An arginine juts from a helix of the target, a GNAT acetyltransferase domain protein from Bacillota, beside a patch formed by two phenylalanines and an isoleucine.

The target's sequence: MDISYKFATNEDLEFLVDMRIRDLKMFSNKKVDDKTIQNIREFYYSKIVKNECFTLLGISNNKVIATATIYYYDILLSNENSKGKVGQITNVWVSEEFRKQGIAAYMIKRLINISRDNVGMICLNSSKDALKLYNKIGFIKKDNYLIYNL

The starting binder, a helical miniprotein of 65 residues: NDEDEDEREAVRKELEAELRSYIRMLQKVMNAPDFKEYIKTEEGRARVRQLIVYIQIVEFEIAQL

Co-folded model of the target and the binder:
């Protein structure tokens, strides 16, 4: 099975925006307004040109069949993160036809590897179905993380 | 063992193909008739920088195998 991989460039910007909008719609009934769409576009463009966002694309027969994104942000330094930078993994997806072939694990491990020296931790929000995958890679649950929705 | 070495070799070949693709893309940009004017734009500089960074990243990954 021939899958080629590439990091997204600015030429892929509209694909990345569409990918993000699709993911948002999967988890919310709210419509994504034009200002939010433009802010998403600016996020990808600005972070990509600064090397602070990497999206790996798996391609087969000229179609994107797999994605995984990591982006970086700053937090206040601590003993657990003395670099003060976090890598957030998101937009992890593999087309149904290509599942159970280790593609997601390969992409996530690559994103971790290229980020290892630049961040003090890597985090993600997991679906229930993906927990075993992430645990096998080495992710652990962090207790006592709390959210106040605004 | 032989399975681990086979997996490592498959990853190396995939990364090498990815590397060649970035080099080919960069060559196309640099050899274009409009390159001199393109590189004066922010878009052109960002494009070239991205390809160079991606080449460096993949070279790093290959070196770790």
């Amino acid at each position: 099975m021939d899958i080629s991989y590439k990091f997204a460039t600015n030429e892929d910007l509209e694909f990345l925006v569409d990918m993000r909008i699709r993911d948002l719609k999967m988890f919310s009934n709210k419509k994504v307004d034009d200002k939010t769409i433009q802010n998403i576009r600016e996020f990808y463009y600005s972070k990509i040109v600064k090397n602070e966002c990497f999206t790996l694309l798996g391609i087969s027969n000229n179609k994107v069949i797999a994605t995984a994104t990591i982006y970086y942000y700053d937090i206040l330094l601590s003993n657990e993160n003395s670099k003060g930078k976090v890598g957030q993994i998101t937009n992890v997806w593999v087309s149904e036809e290509f599942r159970k072939q280790g593609i997601a694990a390969y992409m996530i491990k690559r994103l971790i590897n290229i980020s290892r020296d630049n961040v003090g931790m890597i985090c993600l929000n997991s679906s229930k179905d993906a927990l075993k995958l992430y645990n096998k890679i080495g992710f652990i649950k962090k207790d006592n993380y709390l959210i106040y929705n605004l | 063992n032989d399975e681990d070495e086979d997996e490592r070799e498959a990853v190396r070949k995939e990364l090498e193909a990815e590397l060649r693709s970035y080099i080919r893309m960069l060559q196309k940009v640099m050899n274009a008739p409009d390159f001199k004017e393109y590189i004066k734009t922010e878009e052109g500089r960002a494009r070239v920088r991205q390809l160079i960074v991606y080449i460096q990243i993949v070279e790093f990954e290959i070196a770790q195998l």

That arginine is the target's Arg110, and the patch is its Phe7, Phe54 and Ile114. Binder helices 1 and 3 lie across this site. Every structure and effect on binding here is a computed guess, presumably reasonable, rather than a measurement. Each variant mutates the template, meaning the best binder so far, and is judged against it.

Binder Glu43, in helix 3, has no lasting contact with the target. What happens when E43D shortens it by one carbon?

Prediction: Computed binding goes up, and E43D enters the template. Asp43 hydrogen-bonds to target Tyr45 and, through its backbone, to Asn10, while binder Ala46 settles against target Val49. The shorter side chain probably holds its carboxylate in a more useful place.

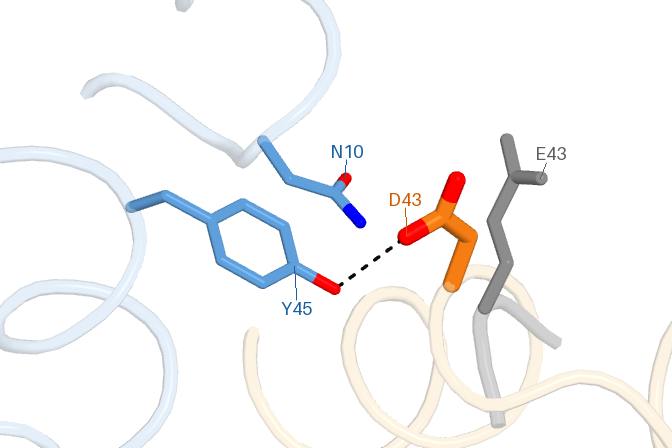
E43D with target Asn10 and Tyr45; in close-ups the old side chain is gray, the new one orange and the target's residues blue. Throughout, dashed lines are the polar contacts of just the one model drawn; the text counts only contacts that most of the models share.

Next door, binder Glu42 only grazes target Tyr45. What does the same shortening, E42D, do here?

Prediction: Computed binding hardly moves, and the template keeps Glu42. Aspartate grazes the same tyrosine and adds nothing new.

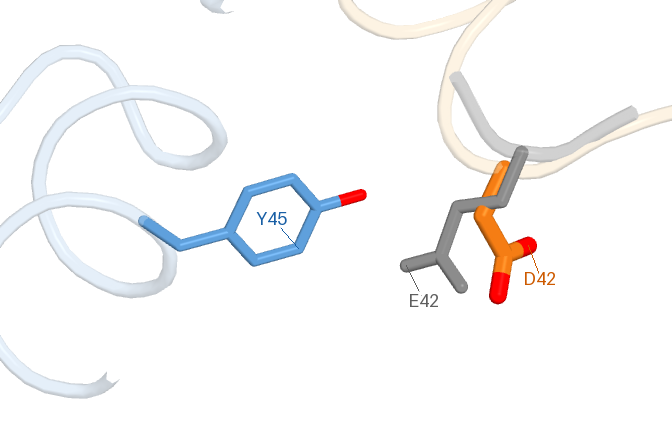
E42D beside target Tyr45.

Binder Arg47, in helix 3, rests on target loop residues Thr9 and Glu11, forming a salt bridge with the latter. How does R47Y fare?

Prediction: It is favored by the calculation and carried forward. Tyr47 loses the salt bridge but still lies against both residues. A rigid ring may cover this loop at less cost than a flexible arginine.

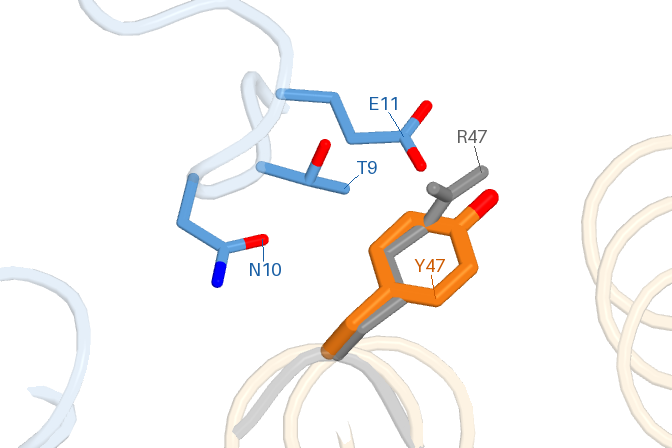
R47Y with target Thr9, Asn10 and Glu11.

Further along helix 3, Gln50 touches target Thr9, Asn10 and Ile48, hydrogen-bonding to the Asn10 backbone. Binder Tyr54 covers target Phe7, Ala8, Thr9 and Phe54 and bonds to the Ala8 backbone. What comes of Q50N/Y54L?

Prediction: A predicted loss, so the template stands. Asn50 only brushes the target, and Leu54 keeps the two phenylalanines but gives up Ala8 and Thr9. Both side chains seem too short, though their effects cannot be separated.

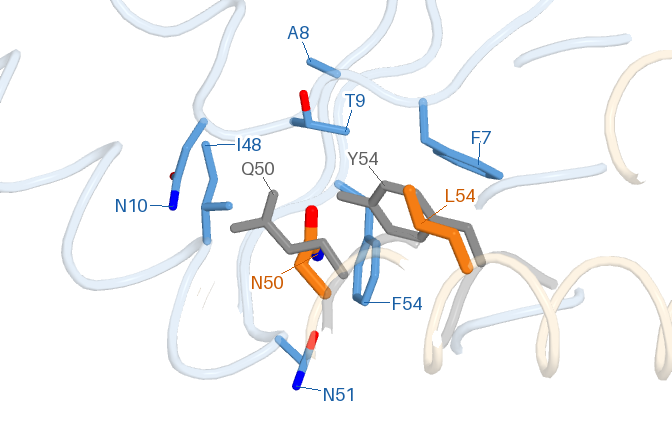
Q50N/Y54L with target Phe7 through Asn10, Ile48, Asn51 and Phe54.

In binder helix 1, Tyr22 leans on target Lys6 and hydrogen-bonds to the Phe7 backbone. What is the effect of Y22K?

Prediction: Computed binding goes down sharply, and the variant cannot be placed reliably on the target. Losing the ring and bringing a positive charge near target Lys6 could both contribute.

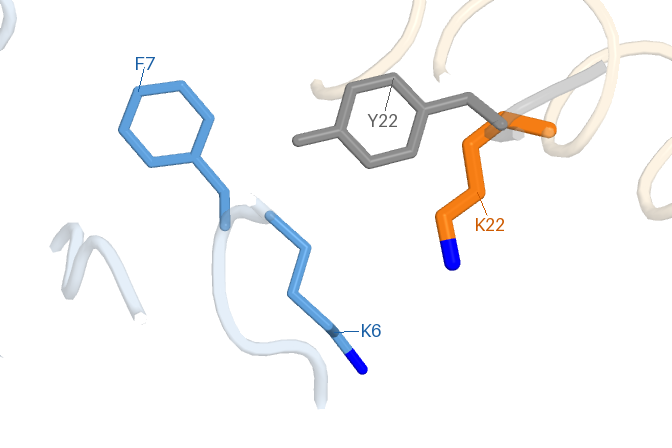
Y22K with target Lys6 and Phe7.

Glu14, also in helix 1, only skims target Tyr5 and Tyr106 in the current template. Does the hydrophobic mutation E14I make a difference?

Prediction: The calculation has no real preference, and Glu14 stays. Ile14 does sit against target Tyr5, but that contact appears to be worth no more than what glutamate offers.

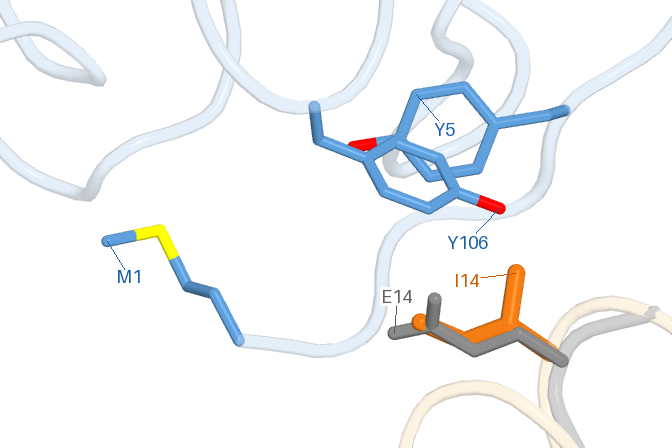
E14I with target Met1, Tyr5 and Tyr106.

Near the end of helix 3, binder Glu61 forms a salt bridge with target Arg110 and touches Ile114. Where does E61V lead?

Prediction: To a large predicted loss. Val61 meets target Asn113 instead, and distant contacts with target Tyr106, Ile48 and Asn51 disappear. The salt bridge may help position the whole binder.

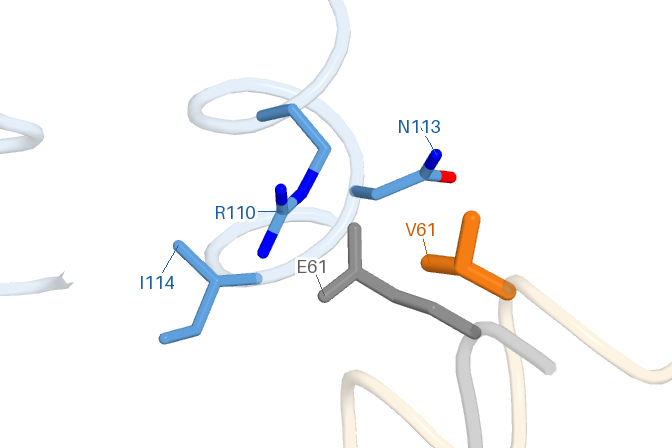
E61V with target Arg110, Asn113 and Ile114.

What if Y47I/E61R replaces both the ring lying on target Thr9 and Glu11 and the glutamate paired with target Arg110?

Prediction: The pair is strongly disfavored by the calculation, with no trustworthy bound arrangement. Repulsion between binder Arg61 and target Arg110 is plausible, but the lost ring may matter too.

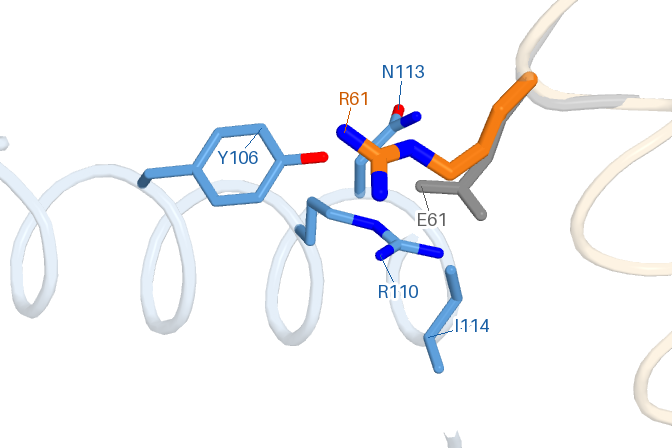
E61R, laid onto the template's pose, with target Tyr106, Arg110, Asn113 and Ile114.

Y54D/E61P changes that same glutamate along with the tyrosine covering target Phe7 and Phe54. How does the calculation respond?

Prediction: Computed binding drops steeply, and no clear docking emerges. Aspartate would put a charge on a hydrophobic patch, while proline would remove the salt bridge and strain the helix. Either might be enough.

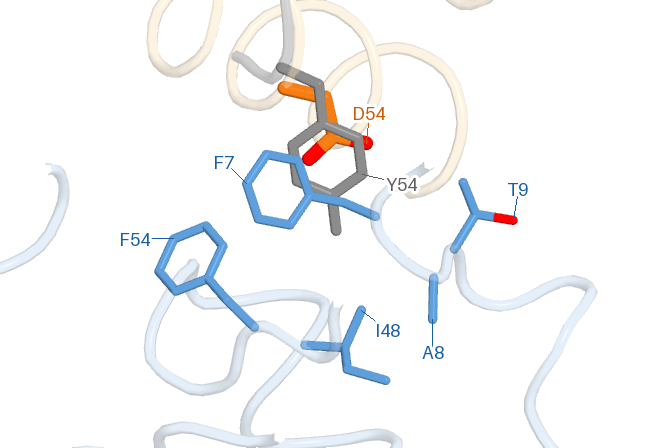
Y54D, laid onto the template's pose, with target Phe7, Ala8, Thr9, Ile48 and Phe54.

Target Arg110 has a second salt-bridge partner, Glu18 in binder helix 1, which also lies against target Tyr5. What happens when E18V/E61L makes both partners hydrophobic?

Prediction: The predicted loss is severe, and the binder's placement becomes uncertain. The likely cause is that the arginine is left with neither counter-charge.

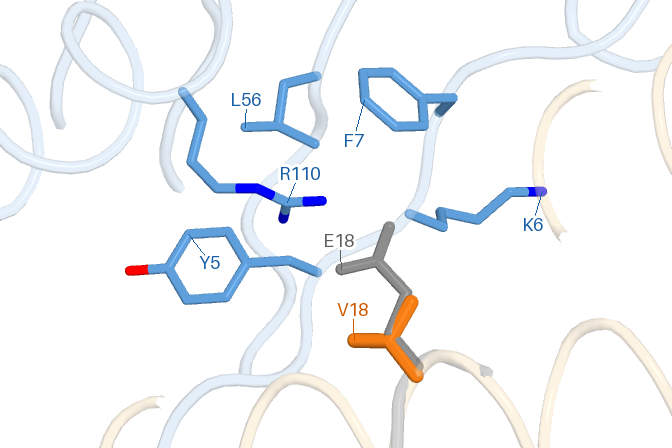
E18V, laid onto the template's pose, with target Tyr5, Lys6, Phe7, Leu56 and Arg110.

Binder Gln50 contacts target Thr9, Asn10 and Ile48, while Phe60, later in helix 3, scarcely reaches target Asn113. What does enlarging both with Q50R/F60W bring?

Prediction: A predicted gain, and both mutations join the template. Arg50 lies along target Thr9, Ile48 and Val49, hydrogen-bonding to the backbones of the last two and to Asn51. Trp60 rests on target Asn113, and the backbone of binder Tyr47 gains a bond to target Asn10. Arginine's reach and multiple donors probably suit the loop's carbonyls, though this variant cannot apportion the credit.

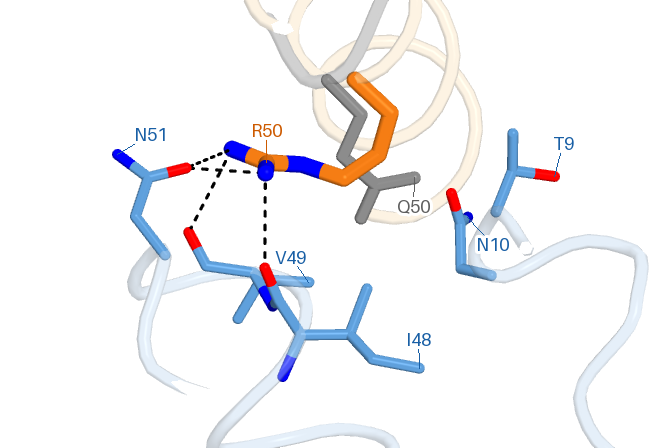
Q50R with target Thr9, Asn10, Ile48, Val49 and Asn51.

Binder Glu18 still touches target Tyr5 and pairs with Arg110. How does E18I fare, with binder Glu61 left in place?

Prediction: It is heavily disfavored by the calculation, and no dependable complex forms. Together with E61V, this suggests that the arginine needs both glutamates.

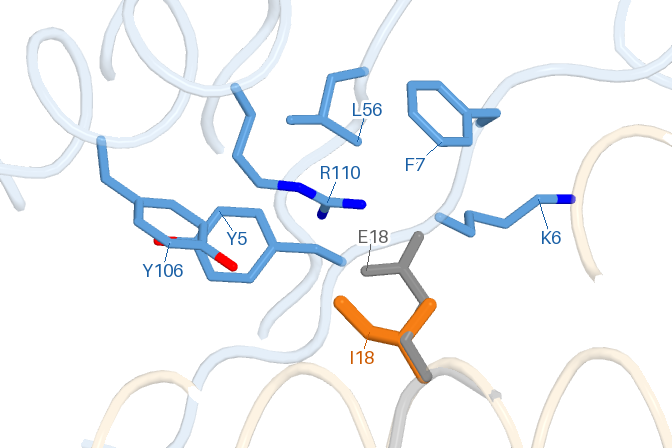
E18I, laid onto the template's pose, with target Tyr5, Lys6, Phe7, Leu56, Tyr106 and Arg110.

Two helix 3 valines make only glancing contact, Val53 with target Asn51 and Val58 with target Phe7 and Arg110. What if V53N/V58T makes them polar?

Prediction: Computed binding goes down a long way. Both new residues remain marginal, while binder Arg50 shifts from target Thr9 toward Phe54, and Tyr38 in binder helix 2 loses its hydrogen bond to target Glu11. The mutated residues' own contacts do not explain so large an effect; the binder's helix or internal packing may suffer.

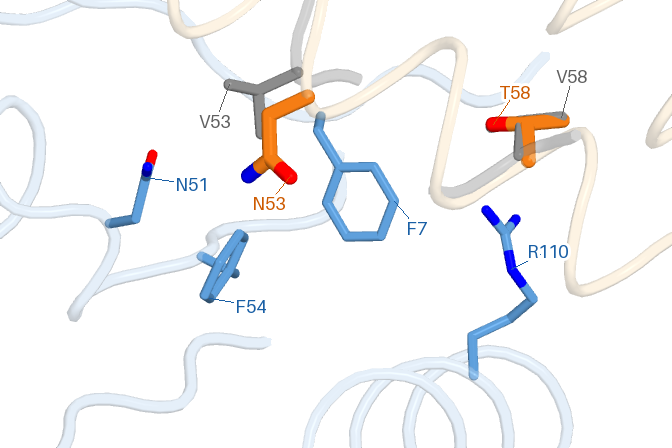
V53N/V58T with target Phe7, Asn51, Phe54 and Arg110.

Binder Leu51, in helix 3, lies just within reach of target Thr9. What does the bulkier L51F do?

Prediction: It brings a large predicted loss. Phe51 does press on Thr9, but the backbones of binder Asp43 and Tyr47 let go of target Asn10, and target Glu11 trades its bond with binder Tyr38 for one with Tyr47. The ring may wedge the loop out of position.

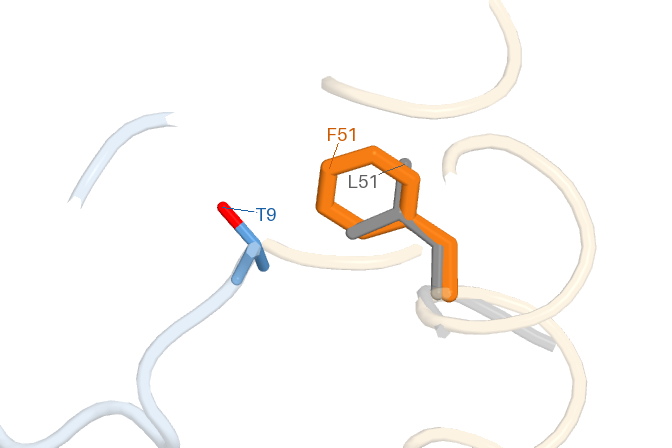
L51F beside target Thr9.

Binder Trp60 rests on target Asn113. How does W60E, swapping the ring for an acid, compare?

Prediction: Computed binding is about level, and the template keeps Trp60. Glu60 makes no persistent contact, though binder Glu61 now also nestles against target Arg110. The tryptophan seems dispensable, which hints that Arg50 supplies the gain predicted for Q50R/F60W.

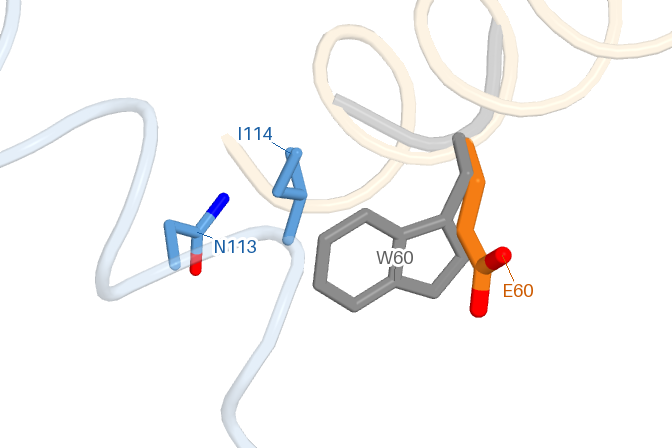
W60E with target Asn113 and Ile114.

Binder Tyr54 spans target Phe7, Ala8, Thr9 and Phe54, bonded to the Ala8 backbone. What follows when Y54W supplies a larger aromatic ring?

Prediction: The calculation strongly disfavors it and finds no convincing placement. Tryptophan is probably too bulky here and unable to reproduce tyrosine's hydrogen bond.

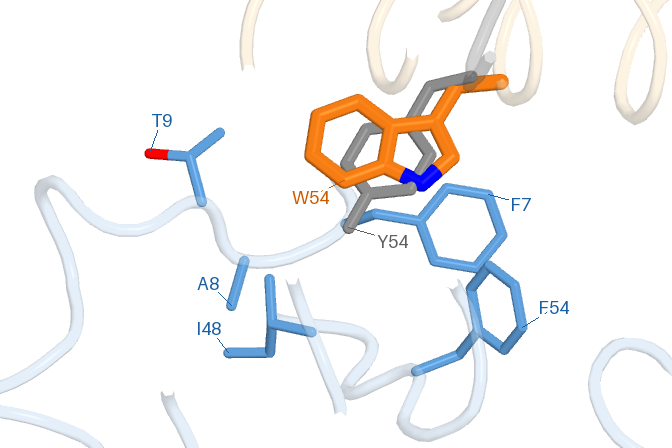
Y54W with target Phe7, Ala8, Thr9, Ile48 and Phe54.

The best design overall is E43D/R47Y/Q50R/F60W, with a confidently modelled interface and computed binding far above that of the start.

Its sequence: NDEDEDEREAVRKELEAELRSYIRMLQKVMNAPDFKEYIKTEDGRAYVRRLIVYIQIVEWEIAQL

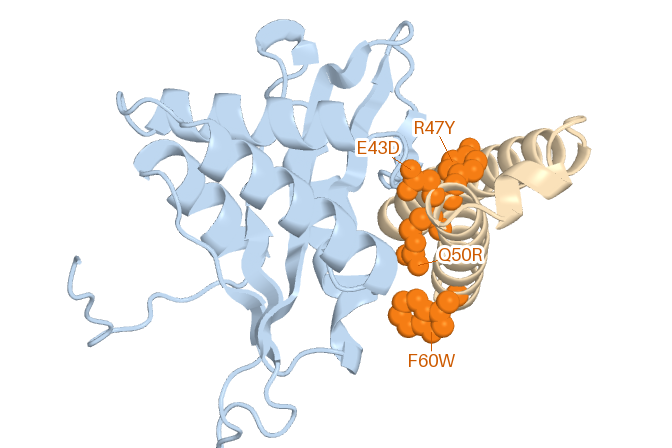
The whole final complex, with the target pale blue, the binder pale orange and the side chains that differ from the start as orange spheres.

What, then, does this target want? The predictions favor glutamates at binder positions 18 and 61, flanking target Arg110, and tyrosines at 22 and 54, which combine ring contacts with hydrogen bonds to the target's backbone. Binder Ile57 adds a hydrophobic side chain over target Phe7, Phe54 and Ile114. Toward the target's loops, the predictions favor a short acid at 43, a tyrosine at 47 and probably a long hydrogen-bond donor such as arginine at 50.

Binder positions 14, 42 and 60 tolerate the mutations tried. The calculations argue against removing either glutamate from the target's arginine, replacing Tyr22 with lysine, enlarging Leu51 or Tyr54, and making Val53 and Val58 polar together.